# Designing a minibinder for a Burkholderiaceae plasmid stabilization protein

Target, the plasmid stabilization protein: MKARSRLCIELGKMKPGWDDWCAVHDVTPAEGVRQLILDAITADEPEHRAEGTGVMRWTPAGEHRERIEIRLTVSELRAVGQRAAASGFTTNRWVVALIRAQLTRVPQFGEQEMALLAASSHVLATISRSLGSVIRELERDGMAVVADDGHLLTGLKAQIDVHLRAVSELVRANIDRWSR

Starting binder: SDEYAQQYLQVARGLFAQGGYELAQYYFALYIFALLTSDDGDFPERKRTARDEYRDFTRRVEREAAR

Predicted complex (target, then binder):
């Protein structure tokens, strides 16, 4: 049998949630990660994945880093690297994203996607500040509608529409990729 | 317009899960704007929902950012 490559990932604060998920599914943390990787690189149609059944629960004793080591063949590691690069991640970050998506079912953003989402941060900050002021006025006035609230919201729409044109395709594609 | 609201909410949740708390707050604000400007339902009810969700999310951001 050929020697396998090792992939080590850092889960940090996410490790306890991953341990809990793995305990429920009767797999070790390392086997759970390996299964996510194999599912991601092998098919568009993961059917009847084995639920972890009858497998010994794993209780981590280490207090150090929240790390997991996974063994992959050379071809599997290459496939992981290709999928990670296509999504804008390093290999390690892509695997962490797979785990986070499994636990949270929310979008995962690679480096370029994060930069695009942040590209209009000054406009986003202005919108957020203006909206926060509107919300605070609603709290003080007991939900009363003031004429200026509607005008302020209309003025914000133009800024939001510009932002939507810049990011809407990216957002939709990412949601379709990760939130299924 | 309702479709854009859900997209912004998902982006905010994704950013929050990745530790991007400032950006998450910004995109959550876009979600709140979509609620307030929706043509569905009556405006007083949308205002109440927007206020409650904005407060709850802001509290979560503040809690996580302080850790």
């Amino acid at each position: 049998m050929k020697a396998r490559s090792r992939l080590c990932i850092e889960l940090g604060k996410m490790k306890p949630g991953w341990d809990d998920w793995c305990a429920v599914h009767d797999v070790t943390p390392a086997e759970g990660v390996r299964q996510l990787i194999l599912d991601a690189i092998t098919a568009d149609e993961p059917e009847h994945r084995a639920e972890g059944t009858g497998v010994m629960r794993w209780t981590p004793a280490g207090e150090h880093r929240e790390r997991i080591e996974i063994r992959l063949t050379v071809s599997e590691l290459r496939a992981v690297g290709q999928r990670a690069a296509a999504s804008g991640f390093t290999t390690n970050r892509w695997v962490v994203a797979l785990i986070r998506a499994q636990l949270t079912r929310v979008p995962q953003f690679g480096e370029q996607e994060m930069a695009l989402l942040a590209a209009s941060s000054h406009v986003l900050a202005t919108i957020s500040r203006s909206l926060g002021s509107v919300i605070r006025e609603l709290e003080r006035d007991g939900m009363a509608v003031v004429a200026d609230d509607g005008h302020l919201l209309t003025g914000l729409k133009a800024q939001i529409d510009v932002h939507l044109r810049a990011v809407s395709e990216l957002v939709r594609a990412n949601i379709d990729r990760w939130s299924r | 317009s309702d479709e854009y609201a859900q997209q912004y909410l998902q982006v905010a949740r994704g950013l929050f899960a990745q530790g991007g708390y400032e950006l998450a707050q910004y995109y959550f604000a876009l979600y709140i704007f979509a609620l307030l400007t929706s043509d569905d339902g009556d405006f007083p009810e949308r205002k109440r929902t927007a206020r409650d969700e904005y407060r709850d999310f802001t509290r979560r951001v503040e809690r996580e950012a302080a850790r």

All structures and binding effects described here are computed, not measured.

## The binder's outer helices

Problem: Binder R13 rests against target V106, and binder R55 forms a salt bridge with target E139. What does R13→S + R55→F do?

Solution: Predicted binding is about the same, so the start remains the working design. S13 still meets V106, and F55 lies against target I135 and E139, perhaps offsetting the lost salt bridge.

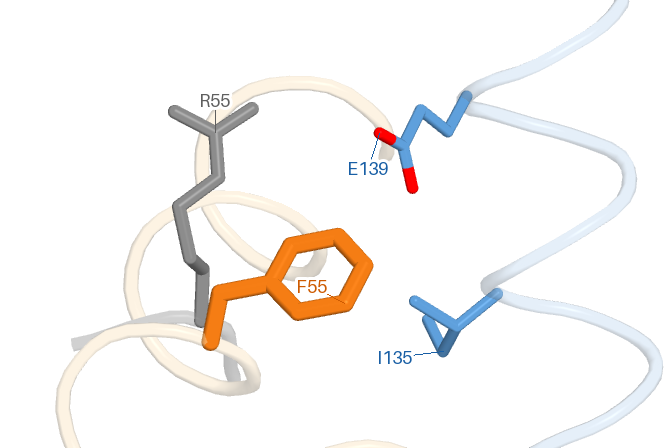
R55→F beside target I135 and E139, with the old side chain gray, the new one orange and target residues blue. In every panel, a dashed line is a polar contact in that particular model; the description keeps to bonds found in a majority of the models.

Problem: Q10 contacts target P107 and I175, L30 meets target I127 and I160, and R48 grazes target M143. How does Q10→H + L30→Y + R48→P fare?

Solution: The variant is predicted to bind far worse and cannot be placed reliably. Proline may disrupt helix 3, or tyrosine may crowd the interface.

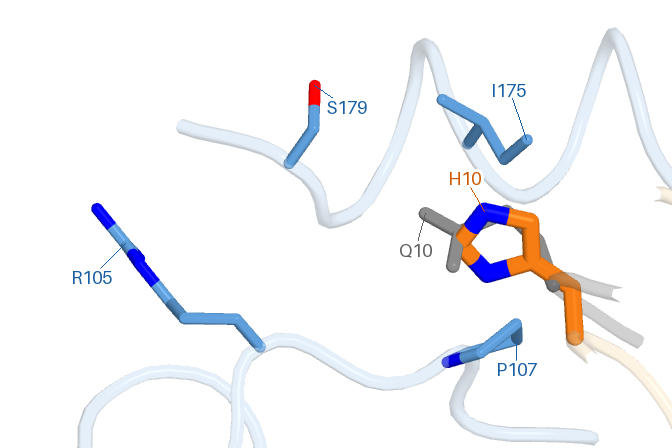
Q10→H near target P107 and I175.

Problem: A17 touches target R100, and R55 pairs with target E139. What follows from A17→L + R55→K?

Solution: The pair is predicted to impair binding. K55 keeps the salt bridge and L17 adds target M56 and T104, but Q7, Q10 and V11 lose hydrophobic contacts. Leucine's bulk may shift helix 1.

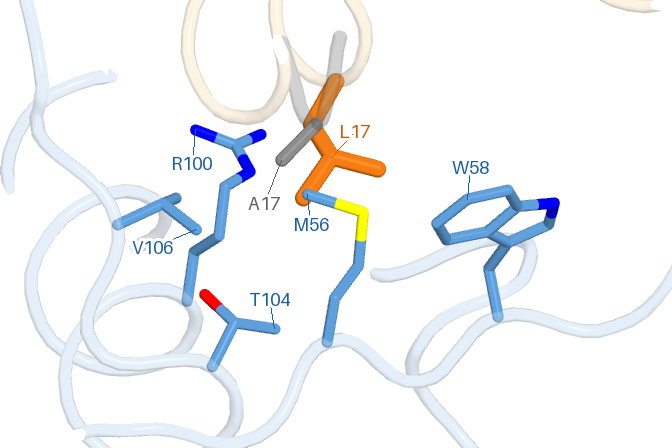
A17→L among target M56, R100 and T104.

Problem: R13 lies against target V106, and Y54 against target G132 and I135. What happens with R13→V + Y54→T?

Solution: Predicted binding is far worse, with no dependable pose. Both new residues are β-branched, which could weaken their helices.

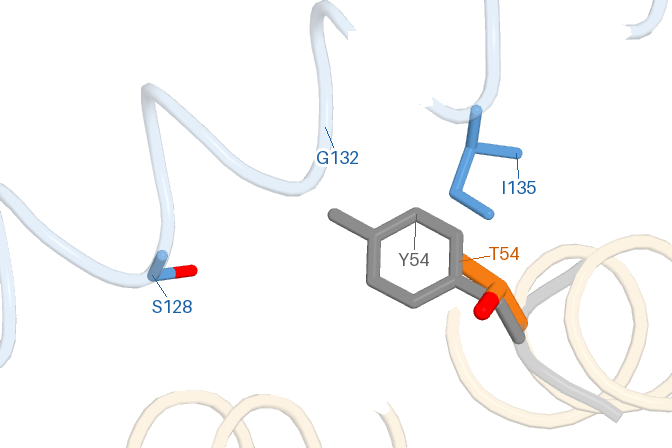
Y54→T near target G132 and I135, overlaid on the earlier design's pose.

Problem: R51 contacts target E139, while R67 sits near the like charge of target K13. What is the effect of R51→K + R67→Y?

Solution: This variant is predicted to bind far worse, and its placement is uncertain. The original contacts offer little explanation for so large a loss.

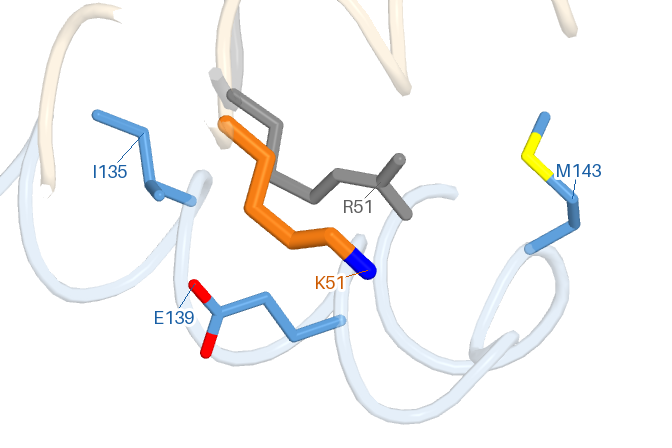
R51→K near target I135, E139 and M143.

## Helix 1 and the adjoining loop

Problem: Q7 touches target V171 and I175, Q18 hydrogen-bonds to target F109's backbone, and F33 nestles among target L153, L156, K157 and I160. How does Q7→E + Q18→F + F33→H compare?

Solution: It is predicted to impair binding severely, leaving no trustworthy pose. Phenylalanine cannot make Q18's hydrogen bond, and histidine probably suits the hydrophobic patch poorly.

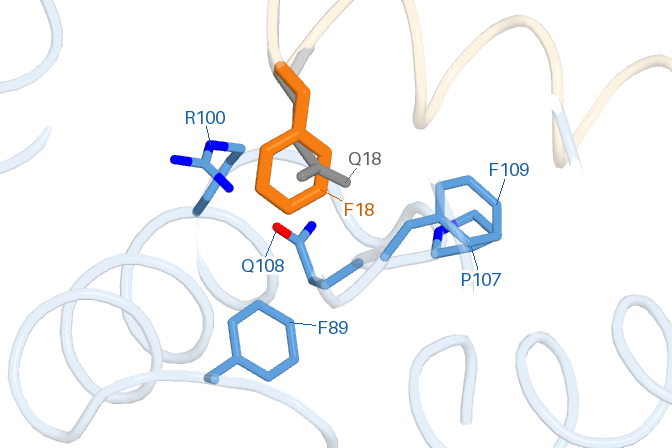
Q18→F near target R100, Q108 and F109, overlaid on the earlier design's pose.

Problem: Q10 meets target P107 and I175, Q18 bonds to target F109, and Q25 skims target S128. What comes of Q10→F + Q18→V + Q25→E?

Solution: Binding is predicted to be far worse, with no reliable placement. Losing Q18's polar side chain is again a plausible cause, though it is never changed alone.

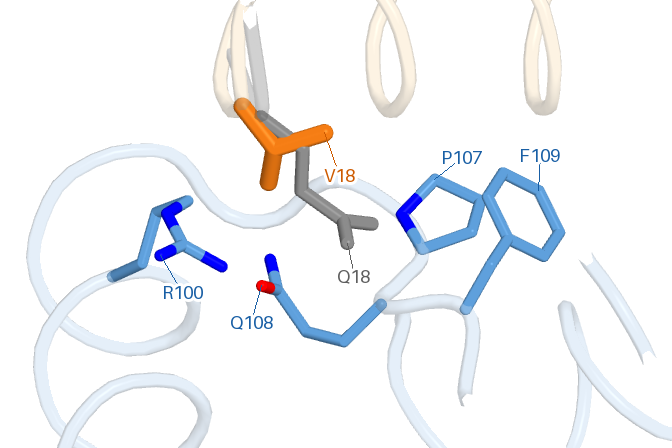
Q18→V near target R100, Q108 and F109, overlaid on the earlier design's pose.

Problem: Y4 leans on target L164, and loop residue G20 has no lasting target contact. What does Y4→A + G20→Q do?

Solution: The variant is predicted to bind better and becomes the working design. A4 hardly reaches L164, but Q20 meets target M114 and L23 gains target L117. These additions may outweigh the lost ring.

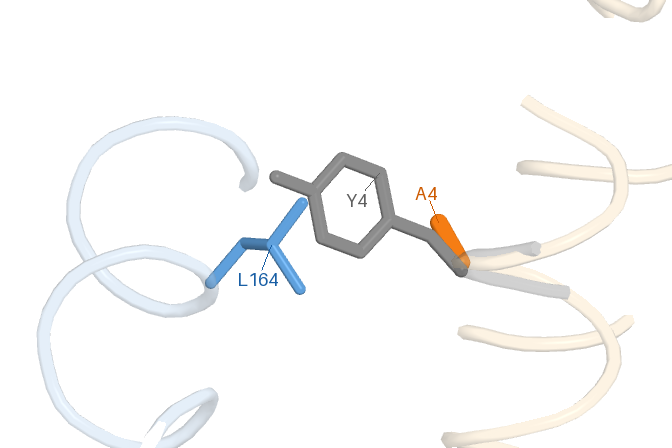
Y4→A beside target L164.

## Helix 2 and its neighbors

Problem: L30 contacts target L124, I127 and I160, and L36 brushes target L131, V134 and I135. K47 touches target L138 and bonds to target G142's backbone. How does L30→A + L36→I + K47→V fare?

Solution: Together they are predicted to improve binding, and all are carried forward. A30 and I36 make only light contact, while V47 keeps L138. Y8 gains a hydrogen bond to I160's backbone and Y54 reaches L131, suggesting that less bulk lets the helices settle differently.

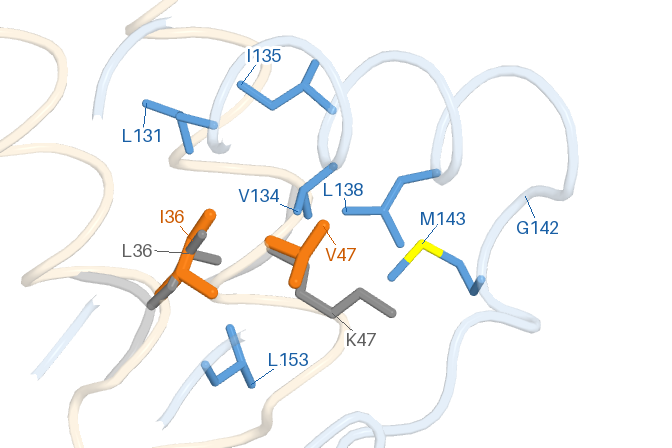
K47→V + L36→I near target L131, I135 and L138.

Problem: A29 rests on target S128, while A30 and E64 graze target I160 and K13, respectively. What happens with A29→E + A30→N + E64→L?

Solution: Predicted binding is far worse. E29 hydrogen-bonds to S128 but also meets target L131, N30 skims a largely hydrophobic patch, and L64 has no stable contact. Burying polar groups probably costs more than the new bond returns.

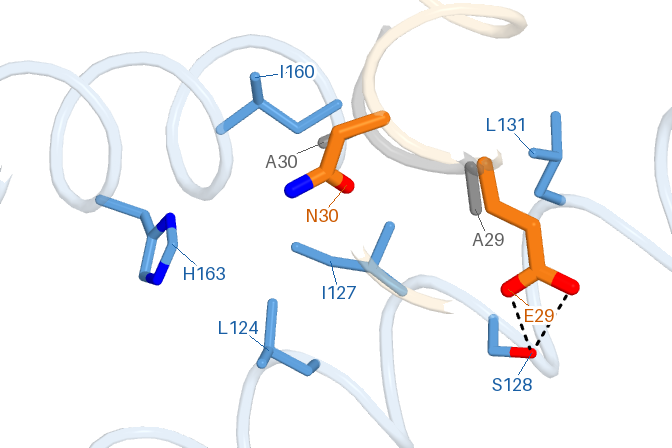
A29→E + A30→N near target S128, L131 and I160.

Problem: Y26 covers target L124, A125 and S128, and Y54 touches target L131. What follows from Y26→R + Y54→L?

Solution: This variant, predicted to bind better, takes over as the working design. R26 hydrogen-bonds to target S121, which Y27 now touches too, and L54 retains L131. A long polar side chain may suit this serine, though either substitution could be responsible.

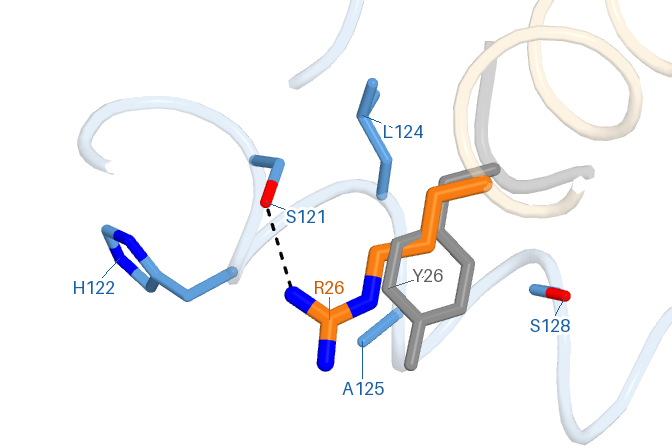
Y26→R near target S121, L124 and A125.

Problem: R13 meets target V106, while Y27 lies against target L124 and hydrogen-bonds to target S120, H163 and the L117 backbone. What is the effect of R13→Y + Y27→K?

Solution: The pair is predicted to impair binding sharply, and no convincing pose emerges. Lysine probably cannot replace tyrosine's combination of ring and hydroxyl.

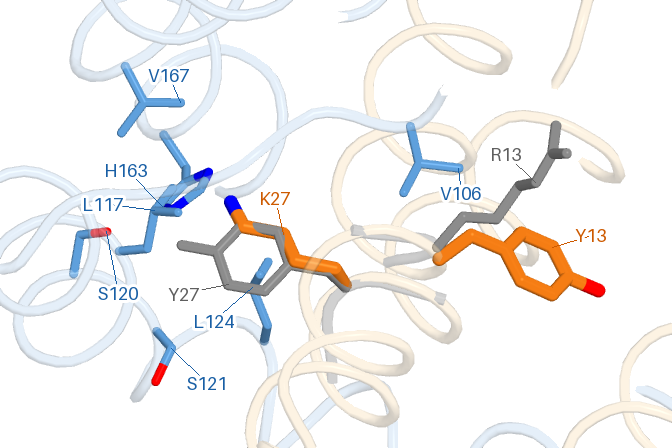
Y27→K + R13→Y near target L117, H163 and V106, overlaid on the earlier design's pose.

Problem: F33 sits among target I127, L153, L156, K157 and I160, and T37 just reaches K157. How does F33→M + T37→L compare?

Solution: Predicted binding is essentially unchanged, and the working design stays. M33 shifts toward target L131 while L37 takes over L153, L156 and K157, apparently sharing the ring's job.

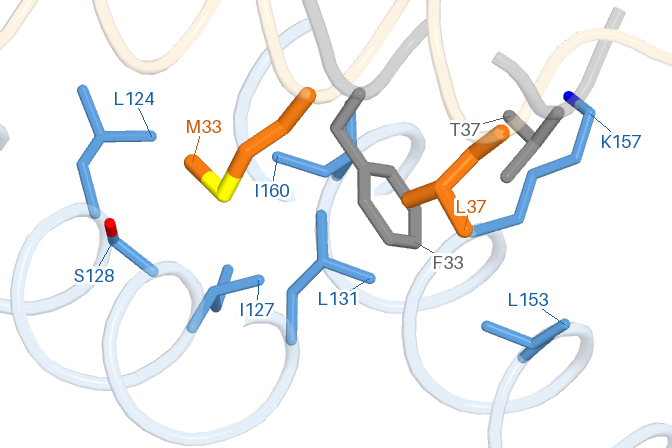
F33→M + T37→L among target I127, L131 and L153.

Problem: Q7 touches target V171, T37 grazes target K157, and Y8 hydrogen-bonds to target H163 and the backbone of I160 and L164. What does Q7→A + Y8→F + T37→L do?

Solution: The variant is predicted to bind worse. A7 meets target V167 and S168, and L37 reaches target L131 and L153. F8 stays in contact but lacks the hydroxyl, and Y27 loses its bonds to target S120 and H163. Disrupting this polar network is the likely cost.

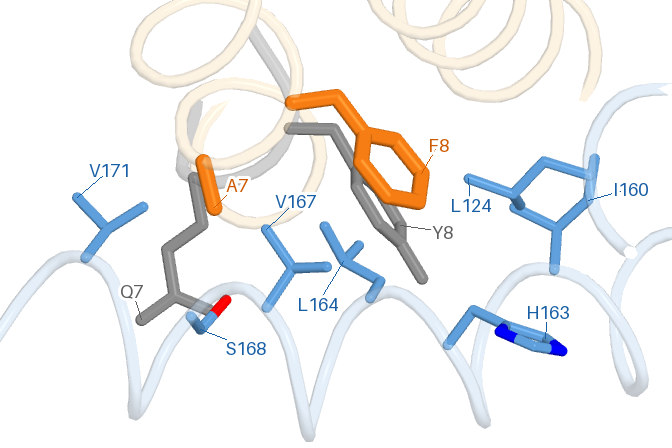
Y8→F + Q7→A near target H163, L164 and V171.

## Helix 3 and the chain ends

Problem: Q7 contacts target V171, A50 skims target I135, and E64 forms a salt bridge with target K13. What comes of Q7→N + A50→I + E64→R?

Solution: Binding is predicted to be far worse. N7 bonds to target S168, I50 finds no steady partner, and R64 loses the salt bridge. Q10 and V11 lose target I175 and V171, so a shifted helix 1 may contribute.

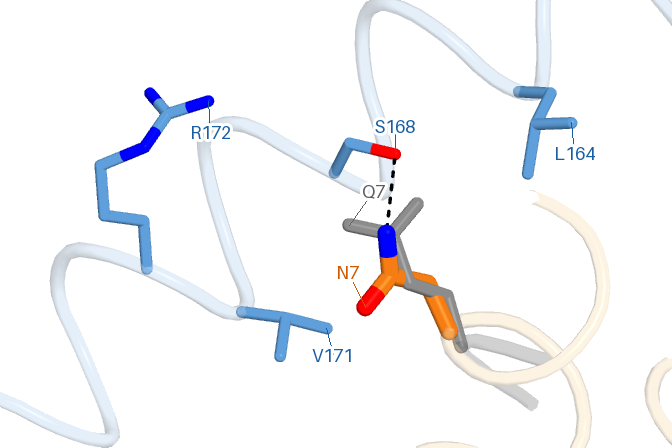
Q7→N near target S168 and V171.

Problem: E64 pairs with target K13, and R67 has no persistent target contact. How does E64→Y + R67→N fare?

Solution: Predicted binding hardly changes, and neither substitution is kept. Neither new residue engages the target steadily, so the salt bridge appears dispensable.

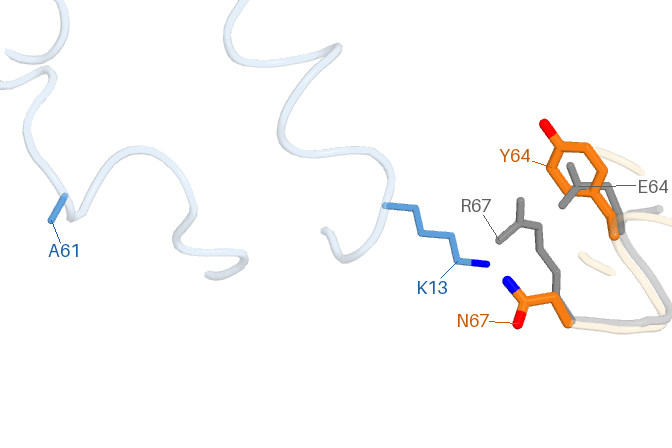
E64→Y + R67→N near target K13 and A61.

Problem: A29 touches target S128, and F43 lies against target L138, G142, M143 and V146. What happens with A29→L + F43→N?

Solution: These substitutions are predicted to impair binding. L29 keeps S128, but N43 loses the patch, while R51 and L54 lose target I135 and L131. The ring probably anchors helix 3.

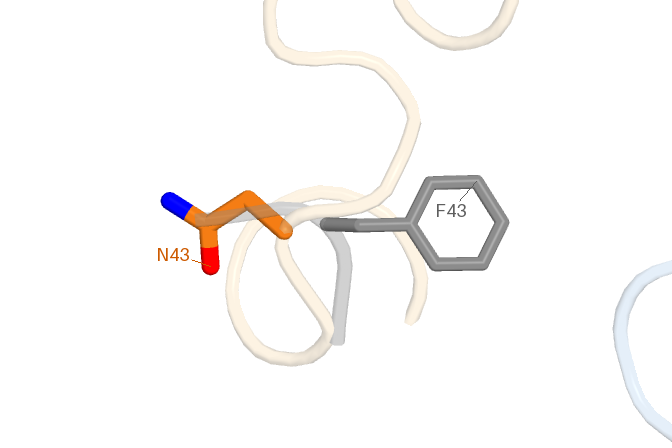
F43→N with the old binder overlaid on the new pose and no target residue close enough to draw.

## The whole interface

The best design combines Y4→A + G20→Q + L30→A + L36→I + K47→V + Y26→R + Y54→L. It is predicted to bind far better than the start, with a confidently modelled interface.

Its sequence: SDEAAQQYLQVARGLFAQGQYELAQRYFAAYIFALITSDDGDFPERVRTARDELRDFTRRVEREAAR

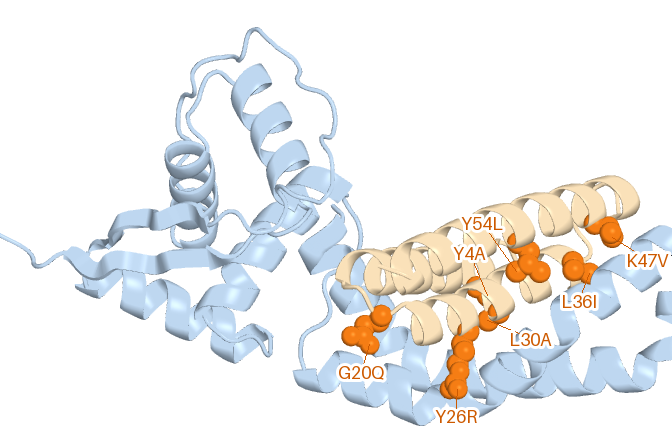
The final complex, with the target pale blue, the binder pale orange and side chains that differ from the start as orange spheres.

The predictions favor hydrophobic coverage secured by well-placed hydrogen bonds, although substitutions come in groups and individual roles are inferred. Binder Y8 and Y27 offer rings and hydroxyls around target H163, Q18 bonds to target F109's backbone, and R26 reaches target S121.

Nonpolar side chains suit the rest: binder V11 and L15 against target F109, F33 against target L153 and I160, F43 and V47 against target L138, and L54 against target L131. Alanine suits binder positions 17, 29 and 30, while the salt bridges from positions 55 and 64 seem optional.

The predictions argue against removing the hydroxyls at binder positions 8 and 27, making position 18 nonpolar, putting polar groups at 30, 33 or 43, and introducing helix-weakening residues such as proline.